Target, a BLUF domain-containing protein from Brevundimonas: MLQSAVFLTRSPSGFAQSARWPALIDMRRDQARSLGLAGVAASVDDVIIYAMEGSPGALDGFLQLLGASPCETAPMQAWRQTVQFRIHRVLALSHPLLRPDETAVLQRAIDPGHPRYADIPPLLGAAALHWAMMPYRTPLQATTRLIVS

Starting minibinder: MDELLKELKEESKEDMEDFKKDAKEFMKKLLKNFGPNNKELKEFIKKKFKENIEEMKEDYDELLKQ

In silico complex, binder last:
Amino acid sequence: MLQSAVFLTRSPSGFAQSARWPALIDMRRDQARSLGLAGVAASVDDVIIYAMEGSPGALDGFLQLLGASPCETAPMQAWRQTVQFRIHRVLALSHPLLRPDETAVLQRAIDPGHPRYADIPPLLGAAALHWAMMPYRTPLQATTRLIVS
Amino acid sequence: MDELLKELKEESKEDMEDFKKDAKEFMKKLLKNFGPNNKELKEFIKKKFKENIEEMKEDYDELLKQ
């Protein structure tokens, strides 16, 4: 059974602009891969948003790992639903750099006064599309990424 | 030298078509999973698809100028 879930955690101010962000993302990518999960992570207003897809047990396991975070607090499963189609097929965890309009719609989706958590998976999926296409966007940039990694 | 540039151009065209196909399937699955009935969300996703296609075209055109 395939499910989509949204998890939220809180981070210290400025965390996503710090050297700790890439380290956290690398760890979460490895954890997602080990659990057979795929998804997207992003940071908005000191909230880290994970839109993940996979089996119910794997999603539960990921939430438990969020609870053991050294730098994230208040882990929350904000939303979960059975879905028909696996959307993310390649990377275990994409982490797009959000454009201003993407940040704005996500800010509204996580607003505790009027949350729209069910909108997060498609919003983050759409934002991740342009980052997932880096190998296609500029061959020079793609070559640089291969050399560095 | 011209042969290498031609190979890079052909690979870039194939990558662009693969991107279009993958992005189209991705968008279809998103809309089927999460809400054909949310017009605002649907228009946002369509806008992002168009922006990514246009950015890739610009990147491809810039490569060809080199």

All structures and binding effects here are model predictions, and experiments might show something different.

## Variant 1

Lys29Ile changes a residue in the binder's first helix that packs on target Phe85, and Lys47Arg one in its second helix that forms a salt bridge with target Asp101. Predicted affinity is lower, so the starting design stays. Ile29 only grazes the Phe85 loop, Arg47 has no steady partner, and the pose shifts. Either loss could be responsible.

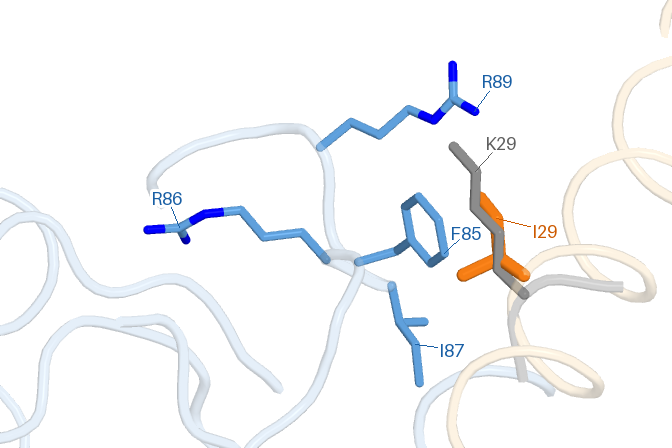
Lys29Ile beside target Phe85, Arg86, Ile87 and Arg89, with the old side chain gray, the new one orange and target residues blue. Here and below, any dashes link polar atoms that lie close in one sampled model; only those that persist from model to model count as bonds in the text.

## Variant 2

Phe34Gln replaces a ring lying against target Ser4, Trp79, Val83, Pro121 and Pro122, while Ile45Phe enlarges a residue that brushes target Pro122 and Ala126. This variant is less likely to bind, by the model. Phe45 packs on both neighbours, but Gln34 loses its hold and the pose moves. A polar amide probably suits this largely nonpolar patch poorly.

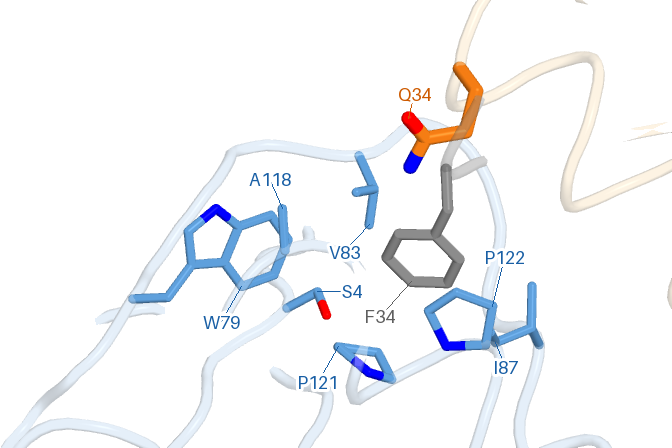
Phe34Gln with target Trp79, Val83, Pro121 and Pro122.

## Variant 3

Asp22Glu lengthens the salt-bridge partner of target Arg89, and Lys29Trp puts a bulky ring where lysine meets target Phe85. Predicted affinity is far lower. The model cannot place the binder reliably, so crowding by tryptophan is only a guess.

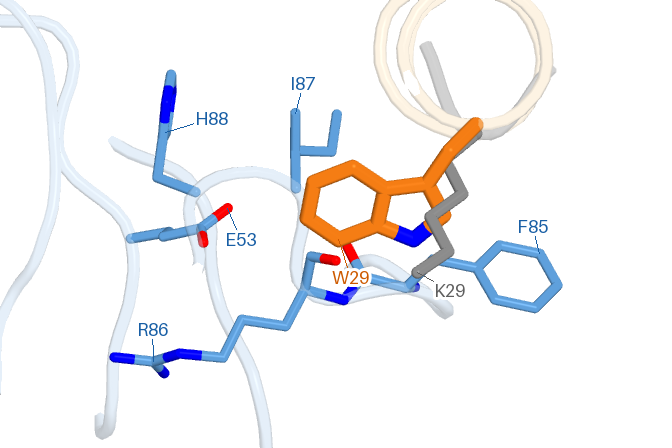
Lys29Trp, laid onto the earlier pose, near target Phe85, Arg86, Ile87 and His88.

## Variant 4

Asn33Pro removes an amide that packs on target Val83 and Phe85 and hydrogen-bonds to the backbone of Gln84 and Phe85. By the model, binding is much less likely, and no dependable pose emerges. Proline cannot make those bonds and may also distort the end of the first helix.

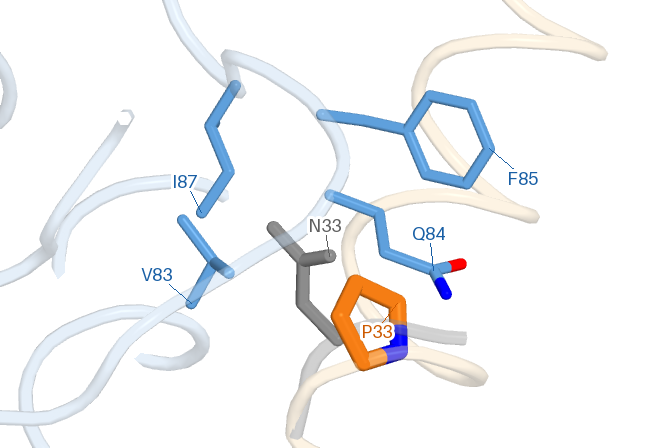
Asn33Pro beside target Val83, Gln84 and Phe85.

## Variant 5

Ser12Ala and Asp15Thr replace first-helix residues with no steady target contact. Predicted affinity is higher, and this becomes the best design so far. Ala12 packs on target Leu140, and Thr15 on Met133 and Tyr136. Binder Leu5 and Leu8 also reach target Ile147 and Thr143, respectively. Together, the less polar side chains seem to settle the binder along this hydrophobic helix face.

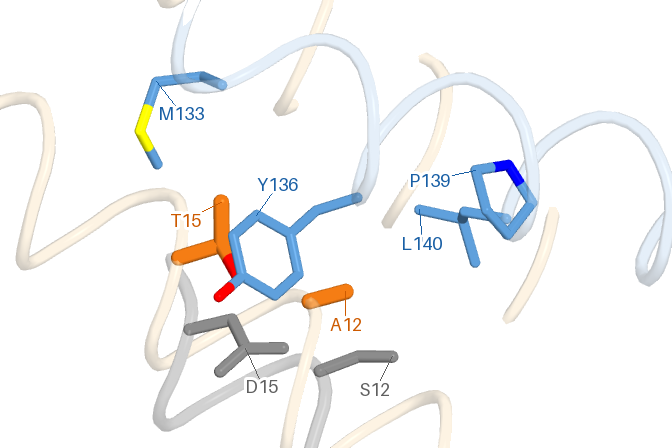
Asp15Thr and Ser12Ala with target Met133, Tyr136 and Leu140.

## Variant 6

Glu40Asp shortens a residue with no target partner, while Glu55Arg reverses a charge paired with target Arg99 and Arg137. The pair lowers predicted affinity and is dropped. Asp40 stays free, and Arg55 sits near Arg99, so repulsion probably takes the place of the salt bridges.

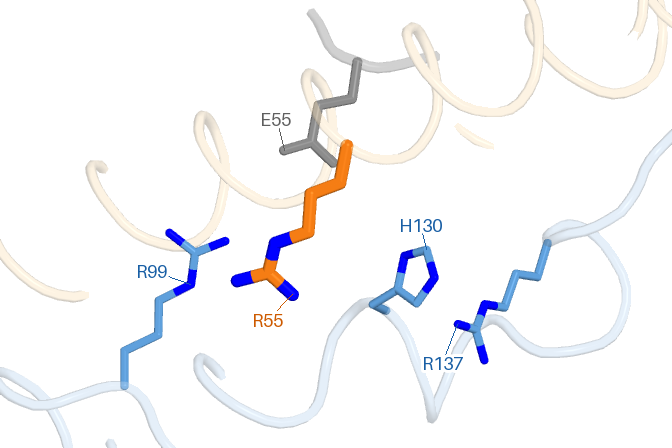
Glu55Arg near target Arg99, His130 and Arg137.

## Variant 7

Phe19Gly removes a first-helix ring that packs on target Leu129 and Met133. The variant is more likely to bind, by the model, and becomes the best design so far. Gly19 hardly touches the target, but binder Ala23 now meets Met133 and binder Thr15 reaches Leu140. Although glycine usually destabilizes helices, removing the ring may let this one seat better.

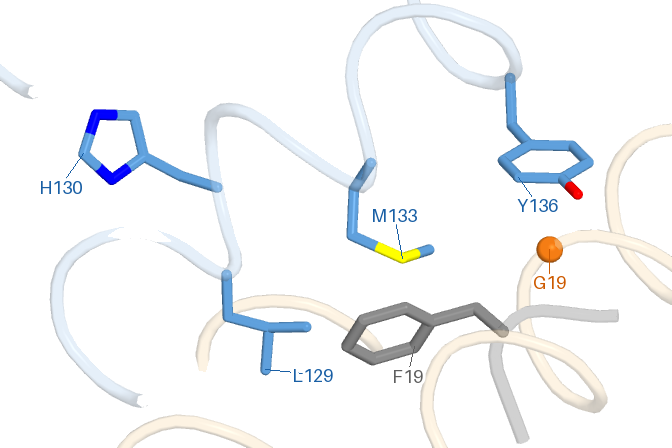
Phe19Gly with target Leu129, Met133 and Tyr136.

## Variant 8

Asn33Gln lengthens the amide bonded to the backbone of target Gln84 and Phe85. Gln66Leu changes the binder's last residue, which rests on target Thr144, Ile147 and Val148. Predicted affinity is about the same, and neither is kept. Both preserve their contacts, though binder Phe34 leaves target Trp79 and Val83.

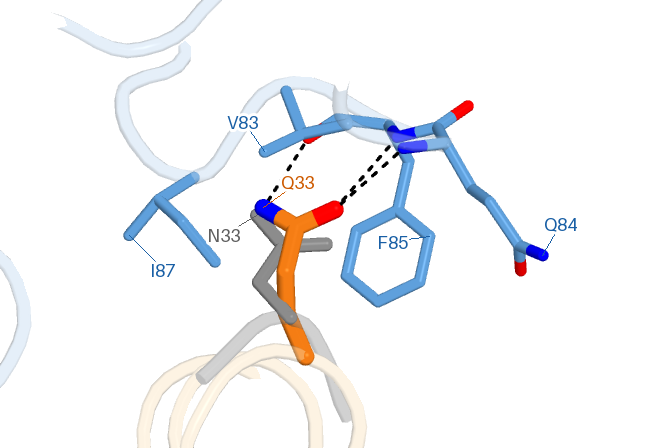
Asn33Gln beside target Val83, Gln84 and Phe85.

## Variant 9

Leu5Gln puts a polar group where leucine packs on target Ile147, and Phe34Tyr adds a hydroxyl to the ring against target Pro121 and Pro122. The model rates binding less likely. Tyr34 keeps its packing and hydrogen-bonds to target Ser4, but Gln5 disengages and binder Leu8 loses target Thr143. Loosening at the start of the helix may outweigh the new bond.

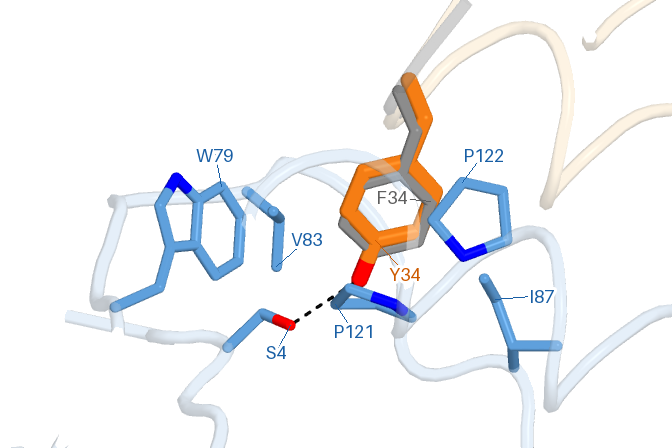
Phe34Tyr with target Ser4, Trp79, Pro121 and Pro122.

## Variant 10

Leu30Asn replaces a first-helix leucine packed against target Ile87, Gly125 and Ala126. Predicted affinity falls. Asn30 still touches Ile87 and hydrogen-bonds to the backbone of target Pro122, but leaves Gly125 and Ala126. That bond probably does not repay the cost of putting an amide in a nonpolar spot.

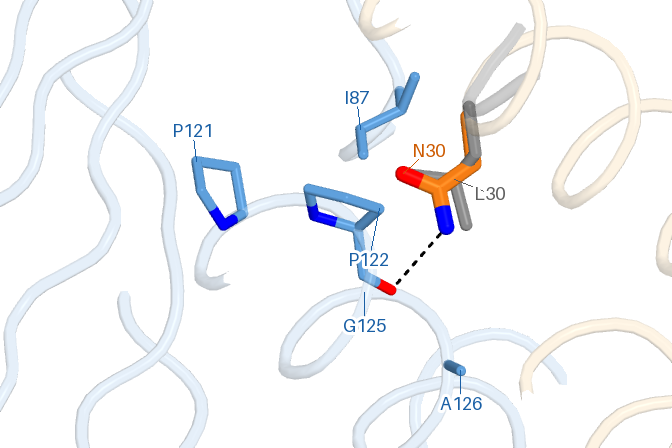
Leu30Asn among target Ile87, Pro122, Gly125 and Ala126.

## Variant 11

Asn33Gln returns at the target's Phe85 loop, now with Asn52Ala, which trims a second-helix residue that touches target Leu129 and His130 and bonds to the latter's backbone. Predicted affinity is higher, and both join the best design so far. Gln33 keeps its backbone bonds, Ala52 touches only Leu129, and binder Glu55 gains packing on target Arg137. Small, helix-favoring alanine may fit better here, though it is never tested alone.

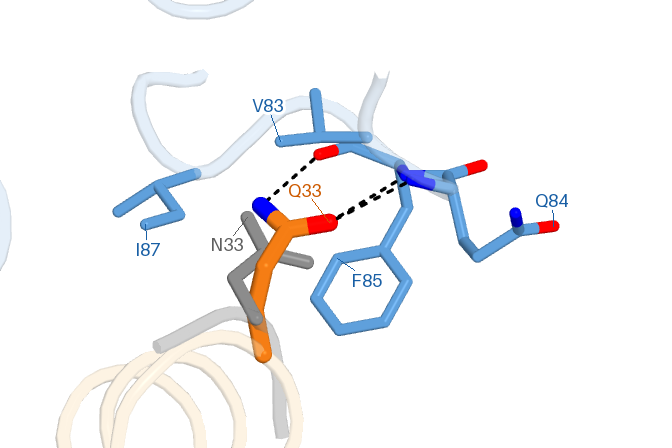
Asn33Gln with target Val83, Gln84, Phe85 and Ile87.

## Variant 12

Asp22Glu alters a residue that pairs with target Arg89 and hydrogen-bonds to target Tyr136, while Glu25Lys reverses a charge with no target partner. Predicted affinity barely moves, and the best design so far stands. Glu22 retains only packing on Tyr136, and Lys25 stays free, so the lost polar bonds appear dispensable in this pairing.

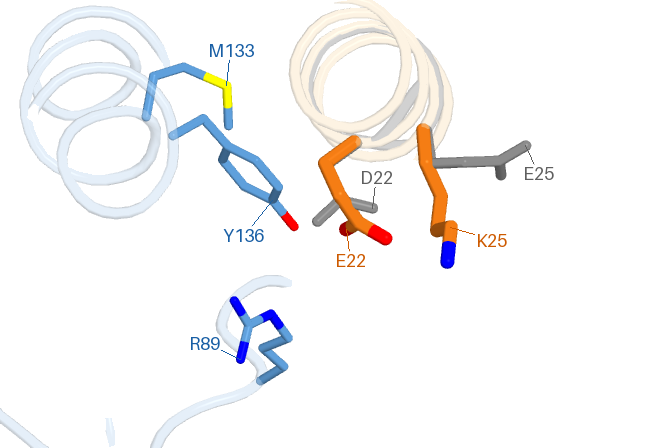
Asp22Glu and Glu25Lys with target Arg89, Met133 and Tyr136.

## Variant 13

Lys57Arg changes a second-helix residue that makes no steady target contact. Binding is about as likely as before, by the model, and the replacement is left out. Arginine keeps the charge and likewise stays clear of the target.

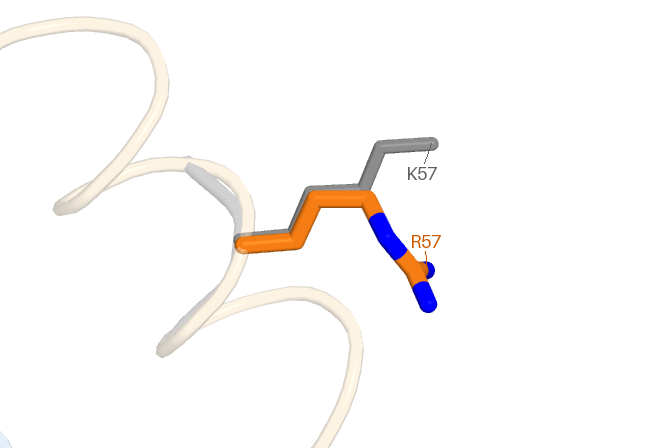
Lys57Arg, with no target residue close enough to draw.

## Variant 14

Thr15Phe enlarges a residue packed on target Tyr136 and Leu140. Lys48Arg replaces a lysine that forms salt bridges with target Asp101 and Glu102. Predicted affinity drops sharply. Phe15 trades Leu140 for target Pro135 and Pro139, while Arg48 loses Asp101 and presses against the like-charged target Arg99. Either larger side chain may fit badly.

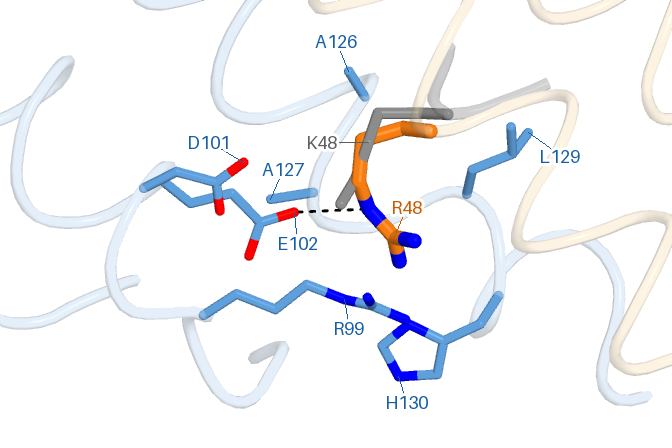
Lys48Arg with target Arg99, Asp101 and Glu102.

## Variant 15

Asn38Lys changes a binder loop residue hydrogen-bonded to target Asp119, and Lys48Leu removes the charge facing target Asp101 and Glu102. This variant is far less likely to bind, by the model. Lys38 forms a salt bridge with Asp119, but Leu48 can only pack on Glu102 and Ala126. Both replacements tried at position 48 give up Asp101, suggesting that this pairing matters, though neither comes alone.

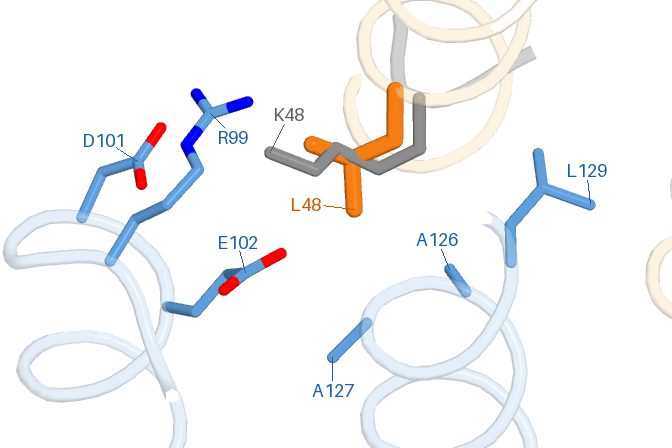
Lys48Leu with target Asp101, Glu102 and Ala126.

## Variant 16

Asp18Glu lengthens a residue resting on target Tyr136, and Gln66Leu revisits the terminal contact with target Ile147 and Val148. Predicted affinity is essentially unchanged, so neither is carried forward. Glu18 stays on Tyr136. Leu66 adds target Thr144 while binder Leu63 loses Ile147, perhaps an even exchange.

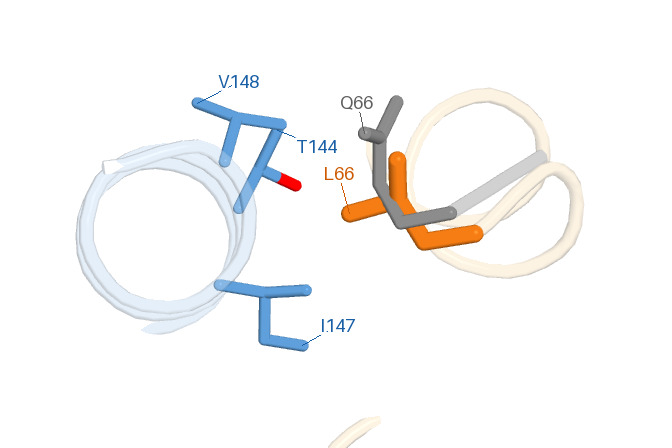
Gln66Leu beside target Thr144, Ile147 and Val148.

## Variant 17

Asp18Glu, on target Tyr136, is now combined with Glu25Lys, away from the target. The result is lower predicted affinity. Their own contacts are unchanged, but far along the chain binder Asp59 loses target Leu140, and binder Leu63 and Gln66 lose Ile147. Each replacement appeared earlier in a neutral pair, and the local contacts do not explain the decline.

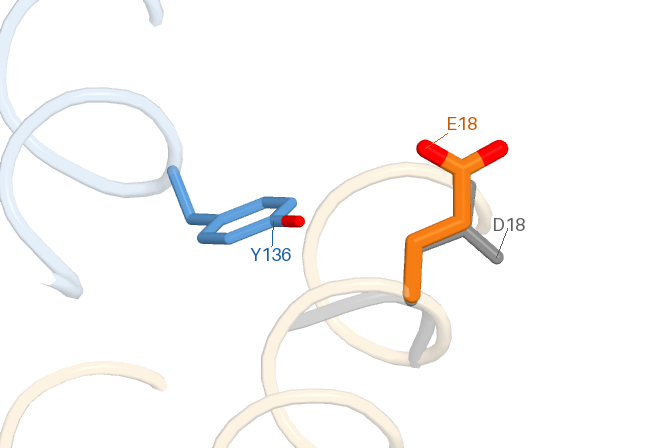
Asp18Glu beside target Tyr136.

## Variant 18

Asp18His places a ring where aspartate touches target Tyr136, and Glu55Pro removes the acid paired with target Arg99 and Arg137. By the model, binding becomes less likely. His18 stays on Tyr136, while Pro55 merely packs on Arg137 and binder Asp59 loses target Gln141. The missing salt bridges and a proline within the helix are plausible causes.

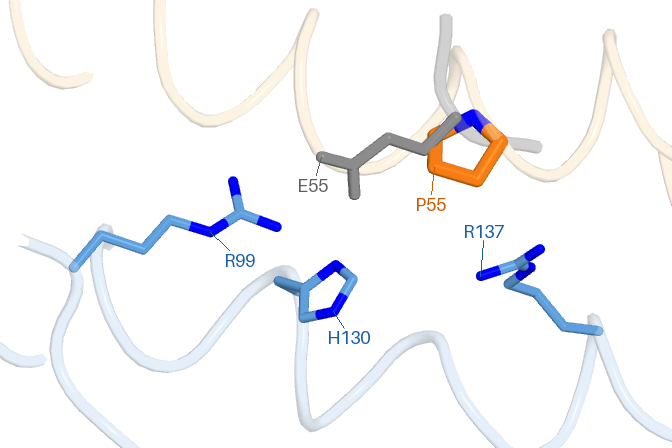
Glu55Pro near target Arg99, His130 and Arg137.

## Final design

The best overall is variant 11, carrying Ser12Ala, Asp15Thr, Phe19Gly, Asn33Gln and Asn52Ala. Its predicted affinity is far higher than the starting design's, and its interface is modelled with confidence.

Final sequence: MDELLKELKEEAKETMEDGKKDAKEFMKKLLKQFGPNNKELKEFIKKKFKEAIEEMKEDYDELLKQ

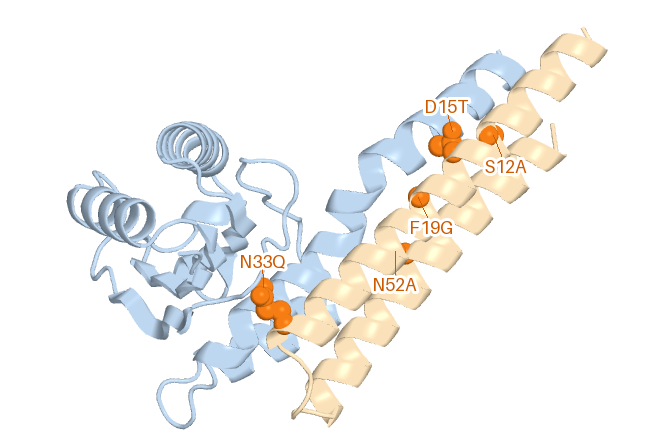
The final complex, with the target pale blue, the binder pale orange and side chains that differ from the start as orange spheres.

## What the predictions favor

Around target Ile87 and the Pro121 to Leu129 stretch, the predictions favor hydrophobic packing from binder Phe26, Leu30, Phe34, Leu41 and Phe44, of which only positions 30 and 34 were varied. Binder position 33 suits an amide, asparagine or glutamine, that bonds to the backbone of target Gln84 and Phe85, with Lys29 packing nearby.

Along the target helix from Leu129 to Ile147, they favor small binder residues: Ala12, Thr15, Gly19 and Ala52, with only the glycine tested alone. Binder Leu5 and Leu8 extend the nonpolar contact. The favored charges are binder Lys47 and Lys48 toward the target's Asp101 and Glu102 patch, and binder Glu55 toward target Arg99 and Arg137.

The predictions argue against helical prolines and amides at binder position 30. On the evidence of paired replacements, they also disfavor glutamine at 5 or 34, large rings at 15 or 29, and giving up the lysine at 48 or the acid at 55. A new hydrogen bond or salt bridge is no gain in predicted affinity if it comes at the cost of these contacts.